# An antibody Fv against a DUF982 domain-containing protein

The target is a DUF982 domain-containing protein from the Rhizobium/Agrobacterium group.

Target sequence: MRTMYWDKPVDLDGRLIFGPMEAHRYMMGSSWSTIRDRAFAAAANSINDALNGRASPDFARELFEKALKARRALPL

Starting Fv, numbered sequentially along each chain: VH: QVQLQQSGAELVRPGTSVKISCKASGYTFTQRKMGWVKQRPGHGLEWIGDIKPRDGNTNYNEKFKGKATLTADTSSSTAYMQLSSLTSEDSAVYFCATYIDYESYWGQGTTLTVSS VL: DIQMTQSSSSFSVSLGDRTTITCKASEDIIRSVAWFQQKPGNAPRLLISGASYRATGVPSRFSGSGSGKDYTLSITSLQTEDVATYYCQQQREDTRTFGGGTKLEIK

Predicted starting complex, target first:
């Protein structure tokens, strides 16, 4: 299966994420967060939909960026 | 403008501990990881680890577990690295660094000399 | 941990020439590599991330390429200010690792 790319890389603390497969790996890994809020769920769902051909990968990128912003803004 | 200001040079004896600081300004400290890098002459750059200031979560290079302890004080926007049980192998320049919007920002470096 | 190997520790290049610096990863890092420039007495400077994505303000004579385990940094029209040590860094895993560095000198 060809590697799926979205329209621009997302900067995750210097690591560039080029597509939904890599974004999925990092979101589901232990380093993301123990808090899985609505922004996380929306990103995860849209990434899965993009990987299965049901949604635009560029839309998934937008939701992934929103999940990142929300994670960064989580209260202590 | 993003700045990372590190504490000054340290001259210490073997077997002691030292705490190096990295004060951040020009961005929201709690929203970015702070990384630490060691550089010995002739050995290049070594990544030590990083910390998420928001919750204190750390990630260490296995080589530095037990040697380095990373902490952060969100009220002063300052990250710290403590080095314990110092030996001459710990003599190096230590950098803090962060990434913001496709750029890296580095402290000026802190020289540590461990001399018997 | 993923190991990064820079096969040349140093070499000399003439002004105006093109040169390449190579870096090999111990496993596929899926283009998750950055290149840093460091001059004596200074902190490192990010040149390239994501194998080929140039950081802001980096001259276009610097470019990056590669895939899988094999990556390169290219410098065209070499200038005197390019005398430095160049490091690759893998960013595939949270435990990042640097290559050993390649020192670039002018003949």
């Amino acid at each position: 299966m060809r590697t799926m790319y979205w329209d621009k890389p997302v900067d995750l603390d210097g690591r560039l994420i080029f597509g939904p497969m890599e974004a999925h790996r990092y979101m589901m890994g232990s380093s993301w967060s123990t808090i899985r809020d609505r922004a996380f769920a929306a990103a995860a769902n849209s990434i899965n939909d993009a990987l299965n051909g049901r949604a635009s990968p560029d839309f998934a990128r937008e939701l992934f960026e929103k999940a990142l912003k929300a994670r960064r803004a989580l209260p202590l | 403008q993003v700045q990372l200001q590190q504490s000054g040079a340290e001259l210490v004896r073997p077997g002691t501990s030292v705490k190096i600081s990295c004060k951040a300004s020009g961005y929201t400290f709690t929203q970015r990881k702070m990384g630490w890098v060691k550089q010995r002459p002739g050995h290049g750059l070594e990544w030590i680890g990083d910390i998420k200031p928001r919750d204190g979560n750390t990630n260490y290079n296995e080589k530095f577990k037990g040697k380095a302890t990373l902490t952060a004080d969100t009220s002063s926007s300052t990250a710290y690295m403590q080095l314990s049980s110092l030996t001459s192998e710990d003599s190096a320049v230590y950098f803090c660094a962060t990434y913001i919007d496709y750029e890296s920002y580095w402290g000026q470096g802190t020289t540590l000399t461990v001399s018997s | 941990d993923i190991q990064m190997t820079q096969s040349s520790s140093s070499f000399s290049v003439s002004l105006g020439d093109r040169t390449t610096i190579t870096c090999k990863a111990s496993e596929d890092i899926i283009r998750s590599v950055a290149w840093f420039q460091q001059k004596p007495g200074n902190a490192p400077r990010l040149l390239i991330s994501g194998a080929s994505y140039r950081a802001t303000g980096v001259p276009s004579r610097f470019s990056g390429s590669g895939s899988g385990k094999d990556y390169t940094l290219s410098i065209t029209s070499l200038q005197t200010e390019d005398v430095a040590t160049y490091y690759c860094q893998q960013q595939r895993e949270d435990t990042r690792t640097f290559g050993g560095g390649t020192k670039l000198e002018i003949k």

All structures and binding effects described here are computed predictions, not measurements.

## Around target Leu16 and Arg72

The first candidate is VL S49I, at a framework serine that rests against target Leu16. The computed result is much weaker binding. No reliable bound arrangement emerges, but a branched isoleucine may be too bulky for this spot.

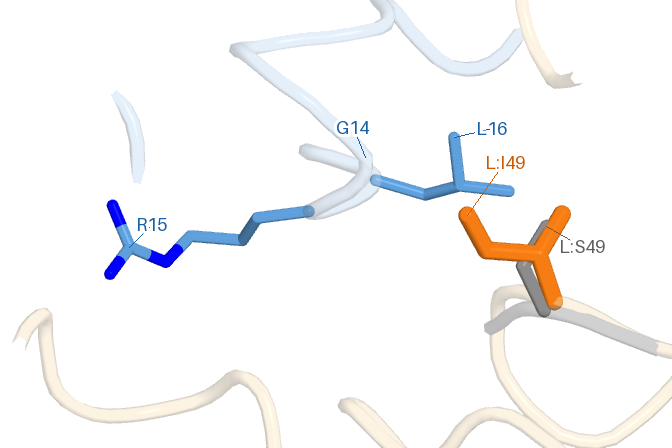
VL S49I overlaid on the earlier pose, with the old side chain gray, the new one orange and target Gly14, Arg15 and Leu16 blue. In every panel, a dashed line is a polar contact in that particular model; the text goes by what most predictions agree on, which may be fewer bonds.

VH Y102I replaces a CDR-H3 tyrosine that hydrogen-bonds to the backbone of target Pro9, lies against target Asp11 and Leu16, and makes a backbone hydrogen bond to that aspartate. It probably leaves the Fv binding less tightly. Isoleucine keeps the other contacts but loses the bond to target Pro9. Hydrogen bonds gained elsewhere do not compensate, which suggests that the tyrosine's hydroxyl-bearing ring matters.

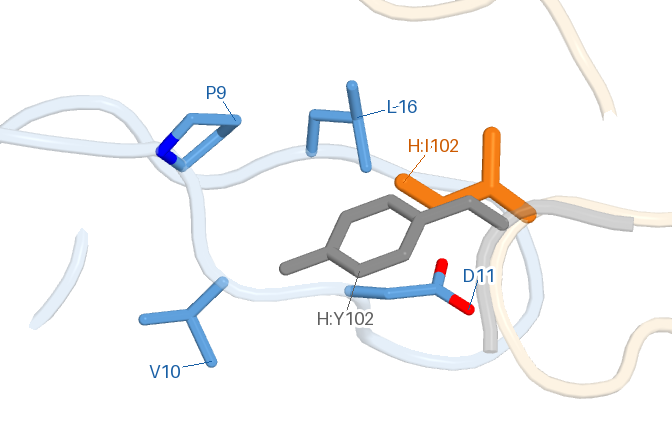
VH Y102I beside target Pro9, Asp11 and Leu16.

VH R32S shortens a CDR-H1 arginine that leans on target Arg72 despite their shared positive charge. With serine in place, the Fv is predicted to bind far worse. The complex cannot be modelled with confidence; perhaps the long side chain's packing is worth more than its repulsion costs.

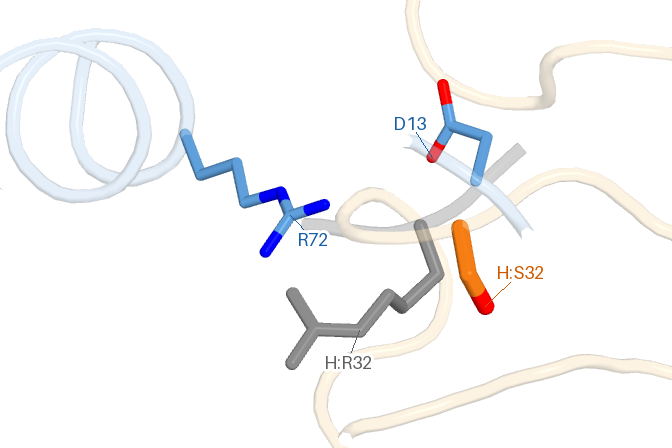
VH R32S with target Asp13 and Arg72.

The next candidate combines VH R32N, R54D and D55S with VL G50L. VH Arg32 meets target Arg72, VH Arg54 lies on target Leu74 and Leu76, VH Asp55 has no stable partner, and VL Gly50 grazes target Leu16 and Phe18. Computed binding is much weaker, with no dependable pose. Loss of the arginines' packing may contribute, though no substitution can be singled out.

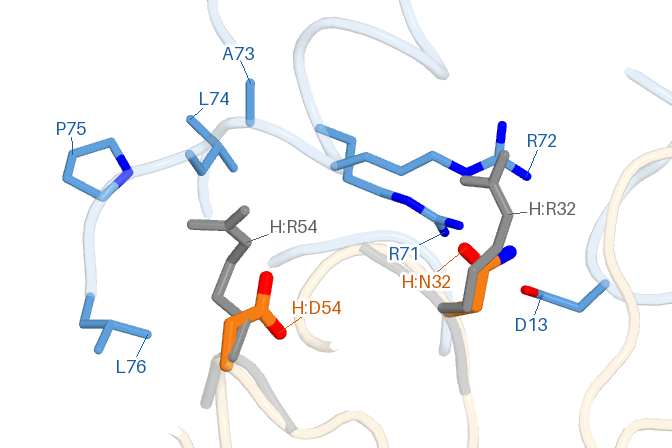
VH R54D and R32N overlaid on the earlier pose, near target Arg72, Leu74 and Leu76.

## The CDR3 loops and the target's strands

VL Q91E alters a glutamine that lies against target Arg15 and forms a backbone hydrogen bond with it. This probably loosens binding. Although an acid beside an arginine looks attractive, the model gives no trustworthy pose to support a salt bridge. The site may be too enclosed for a charge.

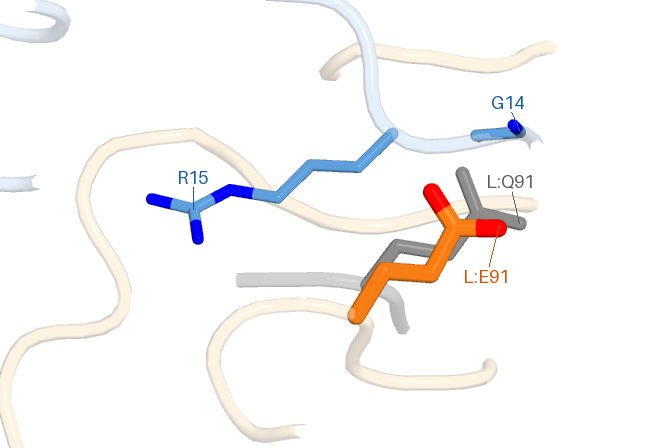
VL Q91E beside target Gly14 and Arg15.

VH D55E and Y102W come together with VL E93I and D94A. VH Asp55 lacks a steady contact, VH Tyr102 engages target Pro9, Asp11 and Leu16, and VL Glu93 brushes target Arg15. VL Asp94 forms a salt bridge with that arginine and a hydrogen bond to target Ser31. With these in place, binding is expected to be far worse. The pose is uncertain, but losing the tyrosine hydroxyl and the salt bridge could both be costly.

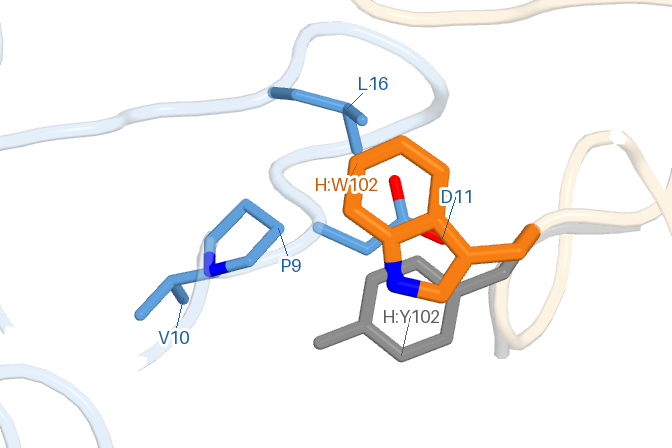
VH Y102W overlaid on the earlier pose, with target Pro9, Asp11 and Leu16.

Another candidate joins VH D101G to VL G50Y, D94E and R96K. VH Asp101 makes a backbone hydrogen bond to target Asp11, and VL Gly50 skims target Leu16 and Phe18. VL Asp94 holds target Arg15 and Ser31, while VL Arg96 bonds to the backbone of target Asp13. The calculation gives much weaker binding and no settled complex. Tyrosine may crowd the glycine's site, and even charge-preserving substitutions alter a side chain's reach.

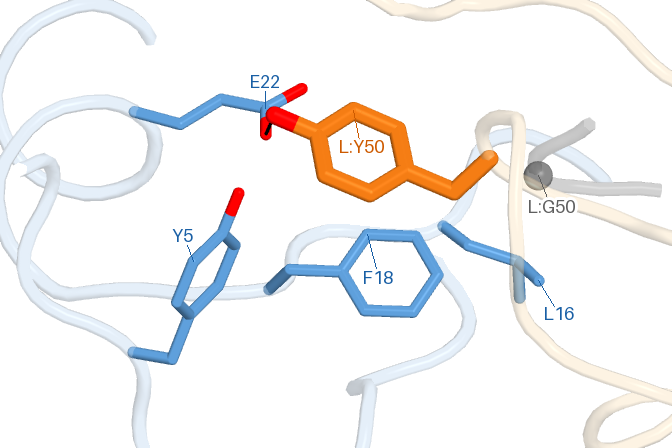
VL G50Y with target Tyr5, Leu16, Phe18 and Glu22.

VH Y99G removes a ring that covers target Asp13 and Gly14. It probably leaves the Fv binding much less tightly. No convincing pose remains. The ring may support this turn between the target's strands, and glycine may also make CDR-H3 too flexible.

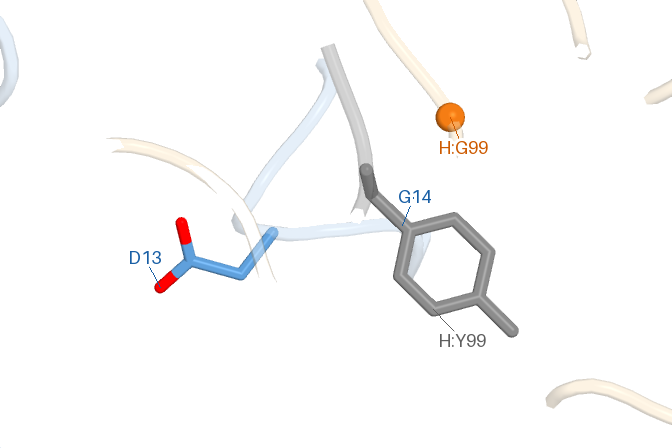
VH Y99G beside target Asp13 and Gly14.

VL Q91M returns to the glutamine that touches and hydrogen-bonds to target Arg15. With methionine in place, the Fv is predicted to bind better, and this candidate replaces the starting design as the running best. The hydrogen bond disappears, but packing now extends over target Gly14 as well as Arg15. Taken with the glutamate result, this suggests a site suited to a flexible, nonpolar side chain.

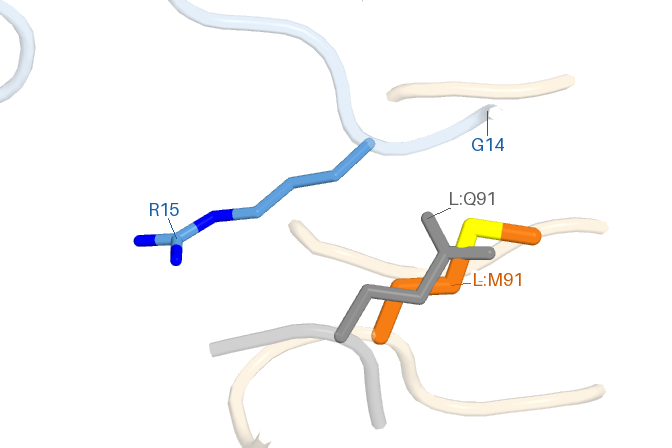
VL Q91M beside target Gly14 and Arg15.

## Charges facing target Arg72 and Arg15

VH R32K, made on the new running best, exchanges the arginine lying against target Arg72 for lysine. Computed binding is weaker. Lysine keeps the like charge nearby but gives up the packing, a likely reason for the decline, even though VL Tyr53 gains contact with target Phe18.

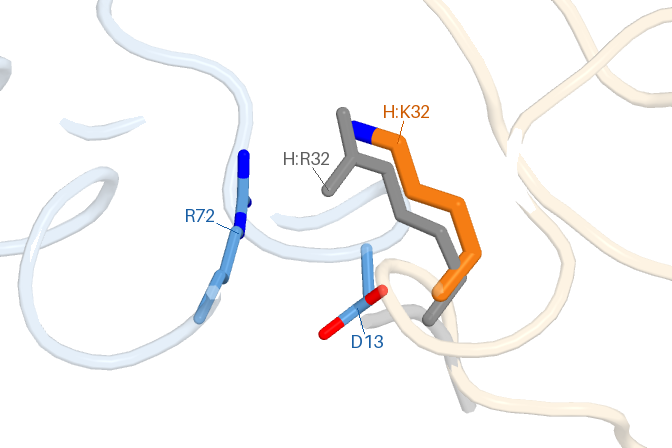
VH R32K with target Asp13 and Arg72.

VH R32K appears again, now with VH K52D and VL S49G and R92E. Beforehand, VH Arg32 touches target Arg72 and VL Ser49 touches target Leu16. VH Lys52 sits near target Arg71, and VL Arg92 near target Arg15 and Arg25, all positively charged. The set probably leaves the Fv binding more tightly, and all four substitutions pass into the running best.

VH Asp52 now forms a salt bridge with target Arg72, and VL Glu92 makes a backbone hydrogen bond to target Arg15, which also gains a hydrogen bond from VL Ser32. VH Arg54 settles against target Arg72, where VH Gln31 trades packing for a backbone hydrogen bond. VH Lys32 and VL Gly49 make only glancing contact. The two charge reversals plausibly help by relieving repulsion, but neither is tested alone.

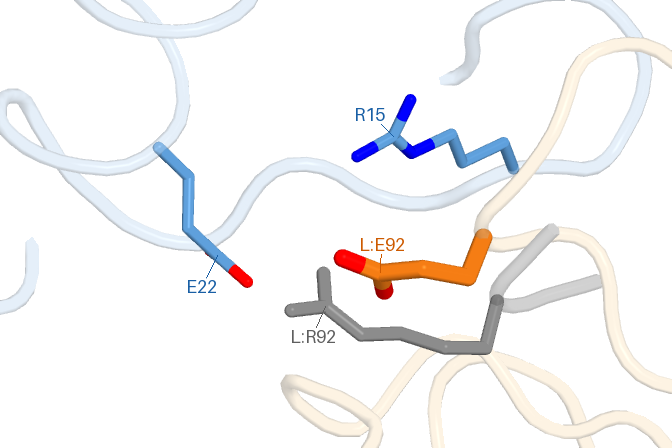
VL R92E with target Arg15 and Glu22.

## The CDR1 loops and their CDR3 neighbours

VH T30W is combined with VL I30E, S32P and R96Y. VH Thr30 just reaches target Arg72, and VL Ile30 rests on Glu22 and Arg25 in a target helix. VL Ser32 and VL Arg96 hydrogen-bond to target Arg15 and the backbone of target Asp13, respectively. Binding is computed to be far weaker, and the pose is unresolved. Both hydrogen bonds may be lost, and the new glutamate could repel target Glu22.

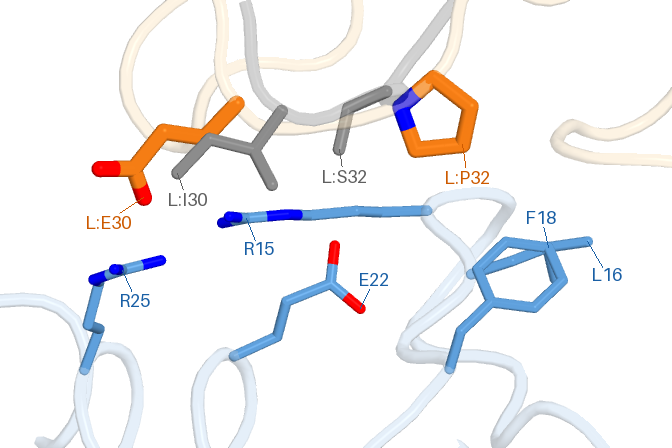
VL I30E and S32P overlaid on the earlier pose, with target Arg15, Glu22 and Arg25.

VH Y99V and I100V accompany VL S32L and G50N. VH Tyr99 covers target Asp13 and Gly14, and VL Ser32 bonds to target Arg15. VH Ile100 lightly touches target Asp11, as VL Gly50 does target Leu16 and Phe18. The Fv probably binds much less tightly. Without a reliable pose the cause stays open, though the result fits the earlier cost of removing VH Tyr99.

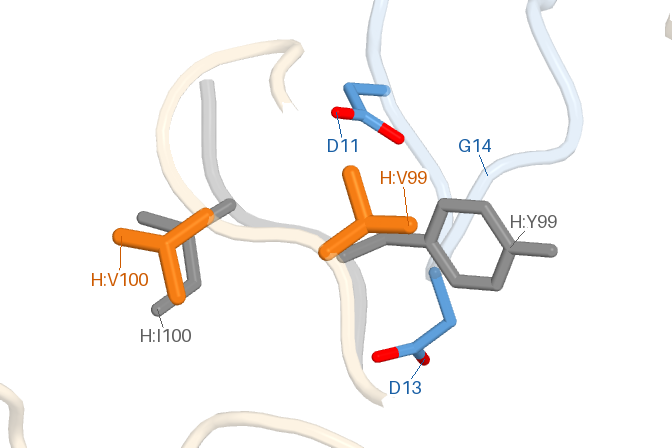
VH Y99V and I100V overlaid on the earlier pose, with target Asp11, Asp13 and Gly14.

VH Y102G strips away the side chain that spans target Pro9, Asp11 and Leu16 and bonds to the proline's backbone. With glycine there, the Fv is expected to bind far worse. The position keeps only its backbone hydrogen bond to target Asp11, and VL Ile30 loses contact with target Glu22. Isoleucine retained packing and cost less, albeit in an earlier design, so both bulk and the hydroxyl appear useful.

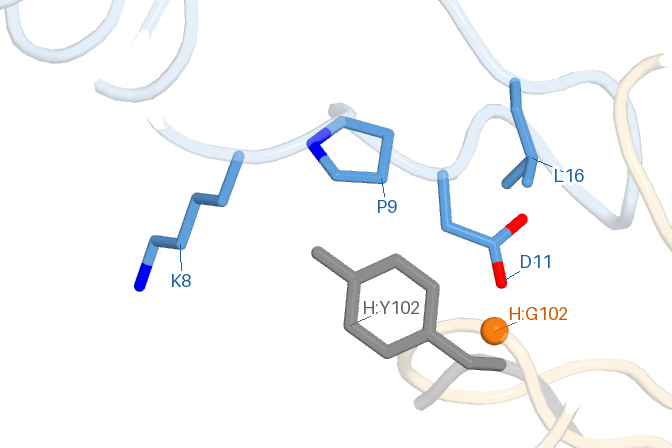
VH Y102G with target Pro9, Asp11 and Leu16.

VH K32S and Y102W are paired with VL R31M and S32K. VH Lys32 grazes target Asp13 and Arg72, and VL Arg31 grazes target Tyr5 and Phe18. VH Tyr102 holds target Pro9, Asp11 and Leu16, while VL Ser32 bonds to target Arg15. The computed outcome is much weaker binding, with no well-defined complex. Tryptophan may fit the tyrosine's site poorly, and the new VL lysine could repel target Arg15, but these effects cannot be separated.

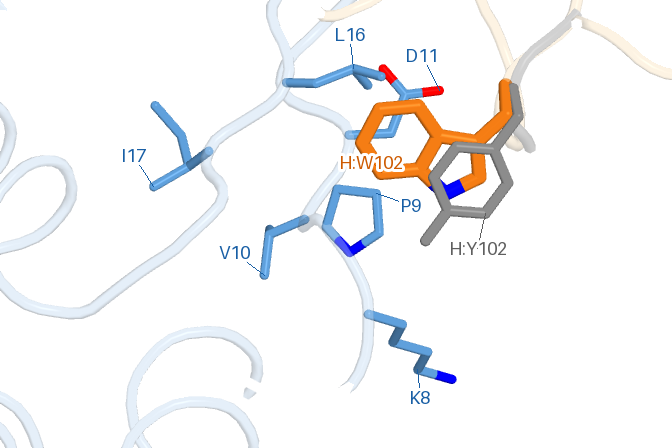
VH Y102W overlaid on the earlier pose, near target Pro9, Asp11 and Leu16.

VH Q31Y and VL I30G come with two reversions, VH K32R and VL M91Q. VH Gln31 has a backbone hydrogen bond to target Arg72, and VH Lys32 brushes target Asp13 and Arg72. VL Ile30 lies on target Glu22 and Arg25, and VL Met91 on target Gly14 and Arg15. Together, the substitutions probably weaken binding.

VH Tyr31 now rests on target Arg72 and VH Arg32 brings a like charge close to it, while the salt bridge from VH Asp52 is lost. VL Gly30 makes no lasting contact. VL Gln91 touches only target Arg15, which gains a salt bridge from VL Glu92 but loses its bond to VL Ser32. The losses seem to outweigh the gains.

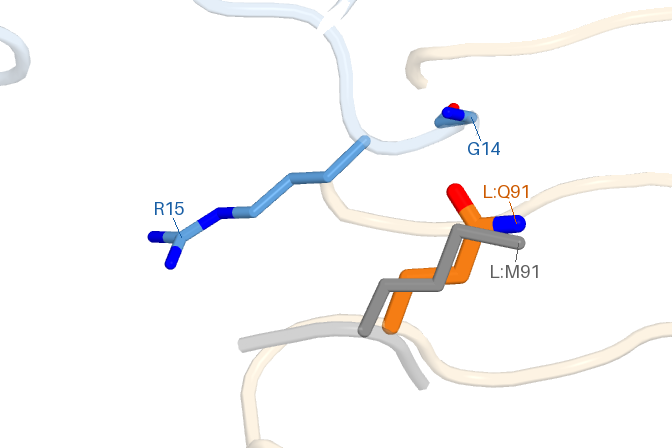
VL M91Q beside target Gly14 and Arg15.

## The interface as a whole

The best design overall carries VH R32K and K52D with VL S49G, Q91M and R92E. It is predicted to bind far better than the starting Fv, and its interface is modelled with moderate confidence.

Final sequence: VH: QVQLQQSGAELVRPGTSVKISCKASGYTFTQKKMGWVKQRPGHGLEWIGDIDPRDGNTNYNEKFKGKATLTADTSSSTAYMQLSSLTSEDSAVYFCATYIDYESYWGQGTTLTVSS VL: DIQMTQSSSSFSVSLGDRTTITCKASEDIIRSVAWFQQKPGNAPRLLIGGASYRATGVPSRFSGSGSGKDYTLSITSLQTEDVATYYCQQMEEDTRTFGGGTKLEIK

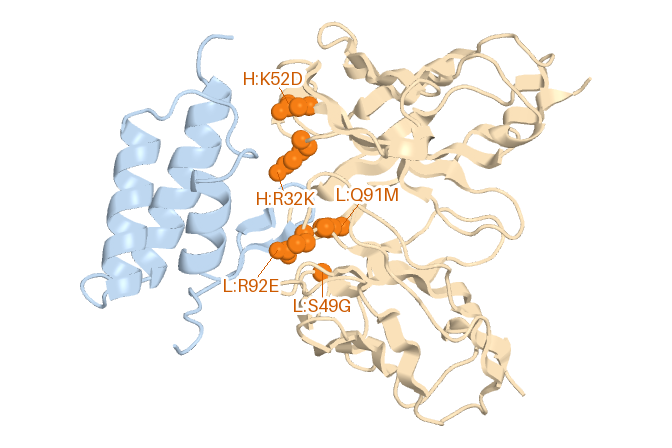
The final complex, with the target pale blue, the Fv pale orange and the side chains that differ from the start as orange spheres.

The predictions favor tyrosines at VH 99 and VH 102, the first covering target Asp13 and Gly14, the second lying across target Pro9, Asp11 and Leu16. At VL 91 they prefer nonpolar methionine to glutamine, and glutamine to glutamate. Near the target's arginines they favor acids over bases at VH 52 and VL 92, although that evidence comes from a combined candidate. The best model also keeps VL Ile30 against the target helix, VH Arg54 on the target's C-terminal stretch, and hydrogen bonds from VL Ser32, Asp94 and Arg96.

The same predictions argue against shrinking either CDR-H3 tyrosine or placing a bulky, branched side chain at VL 49. They also discourage removing a like charge without considering its packing: at VH 32, serine alone is very costly, and even lysine is carried forward only in the company of other substitutions.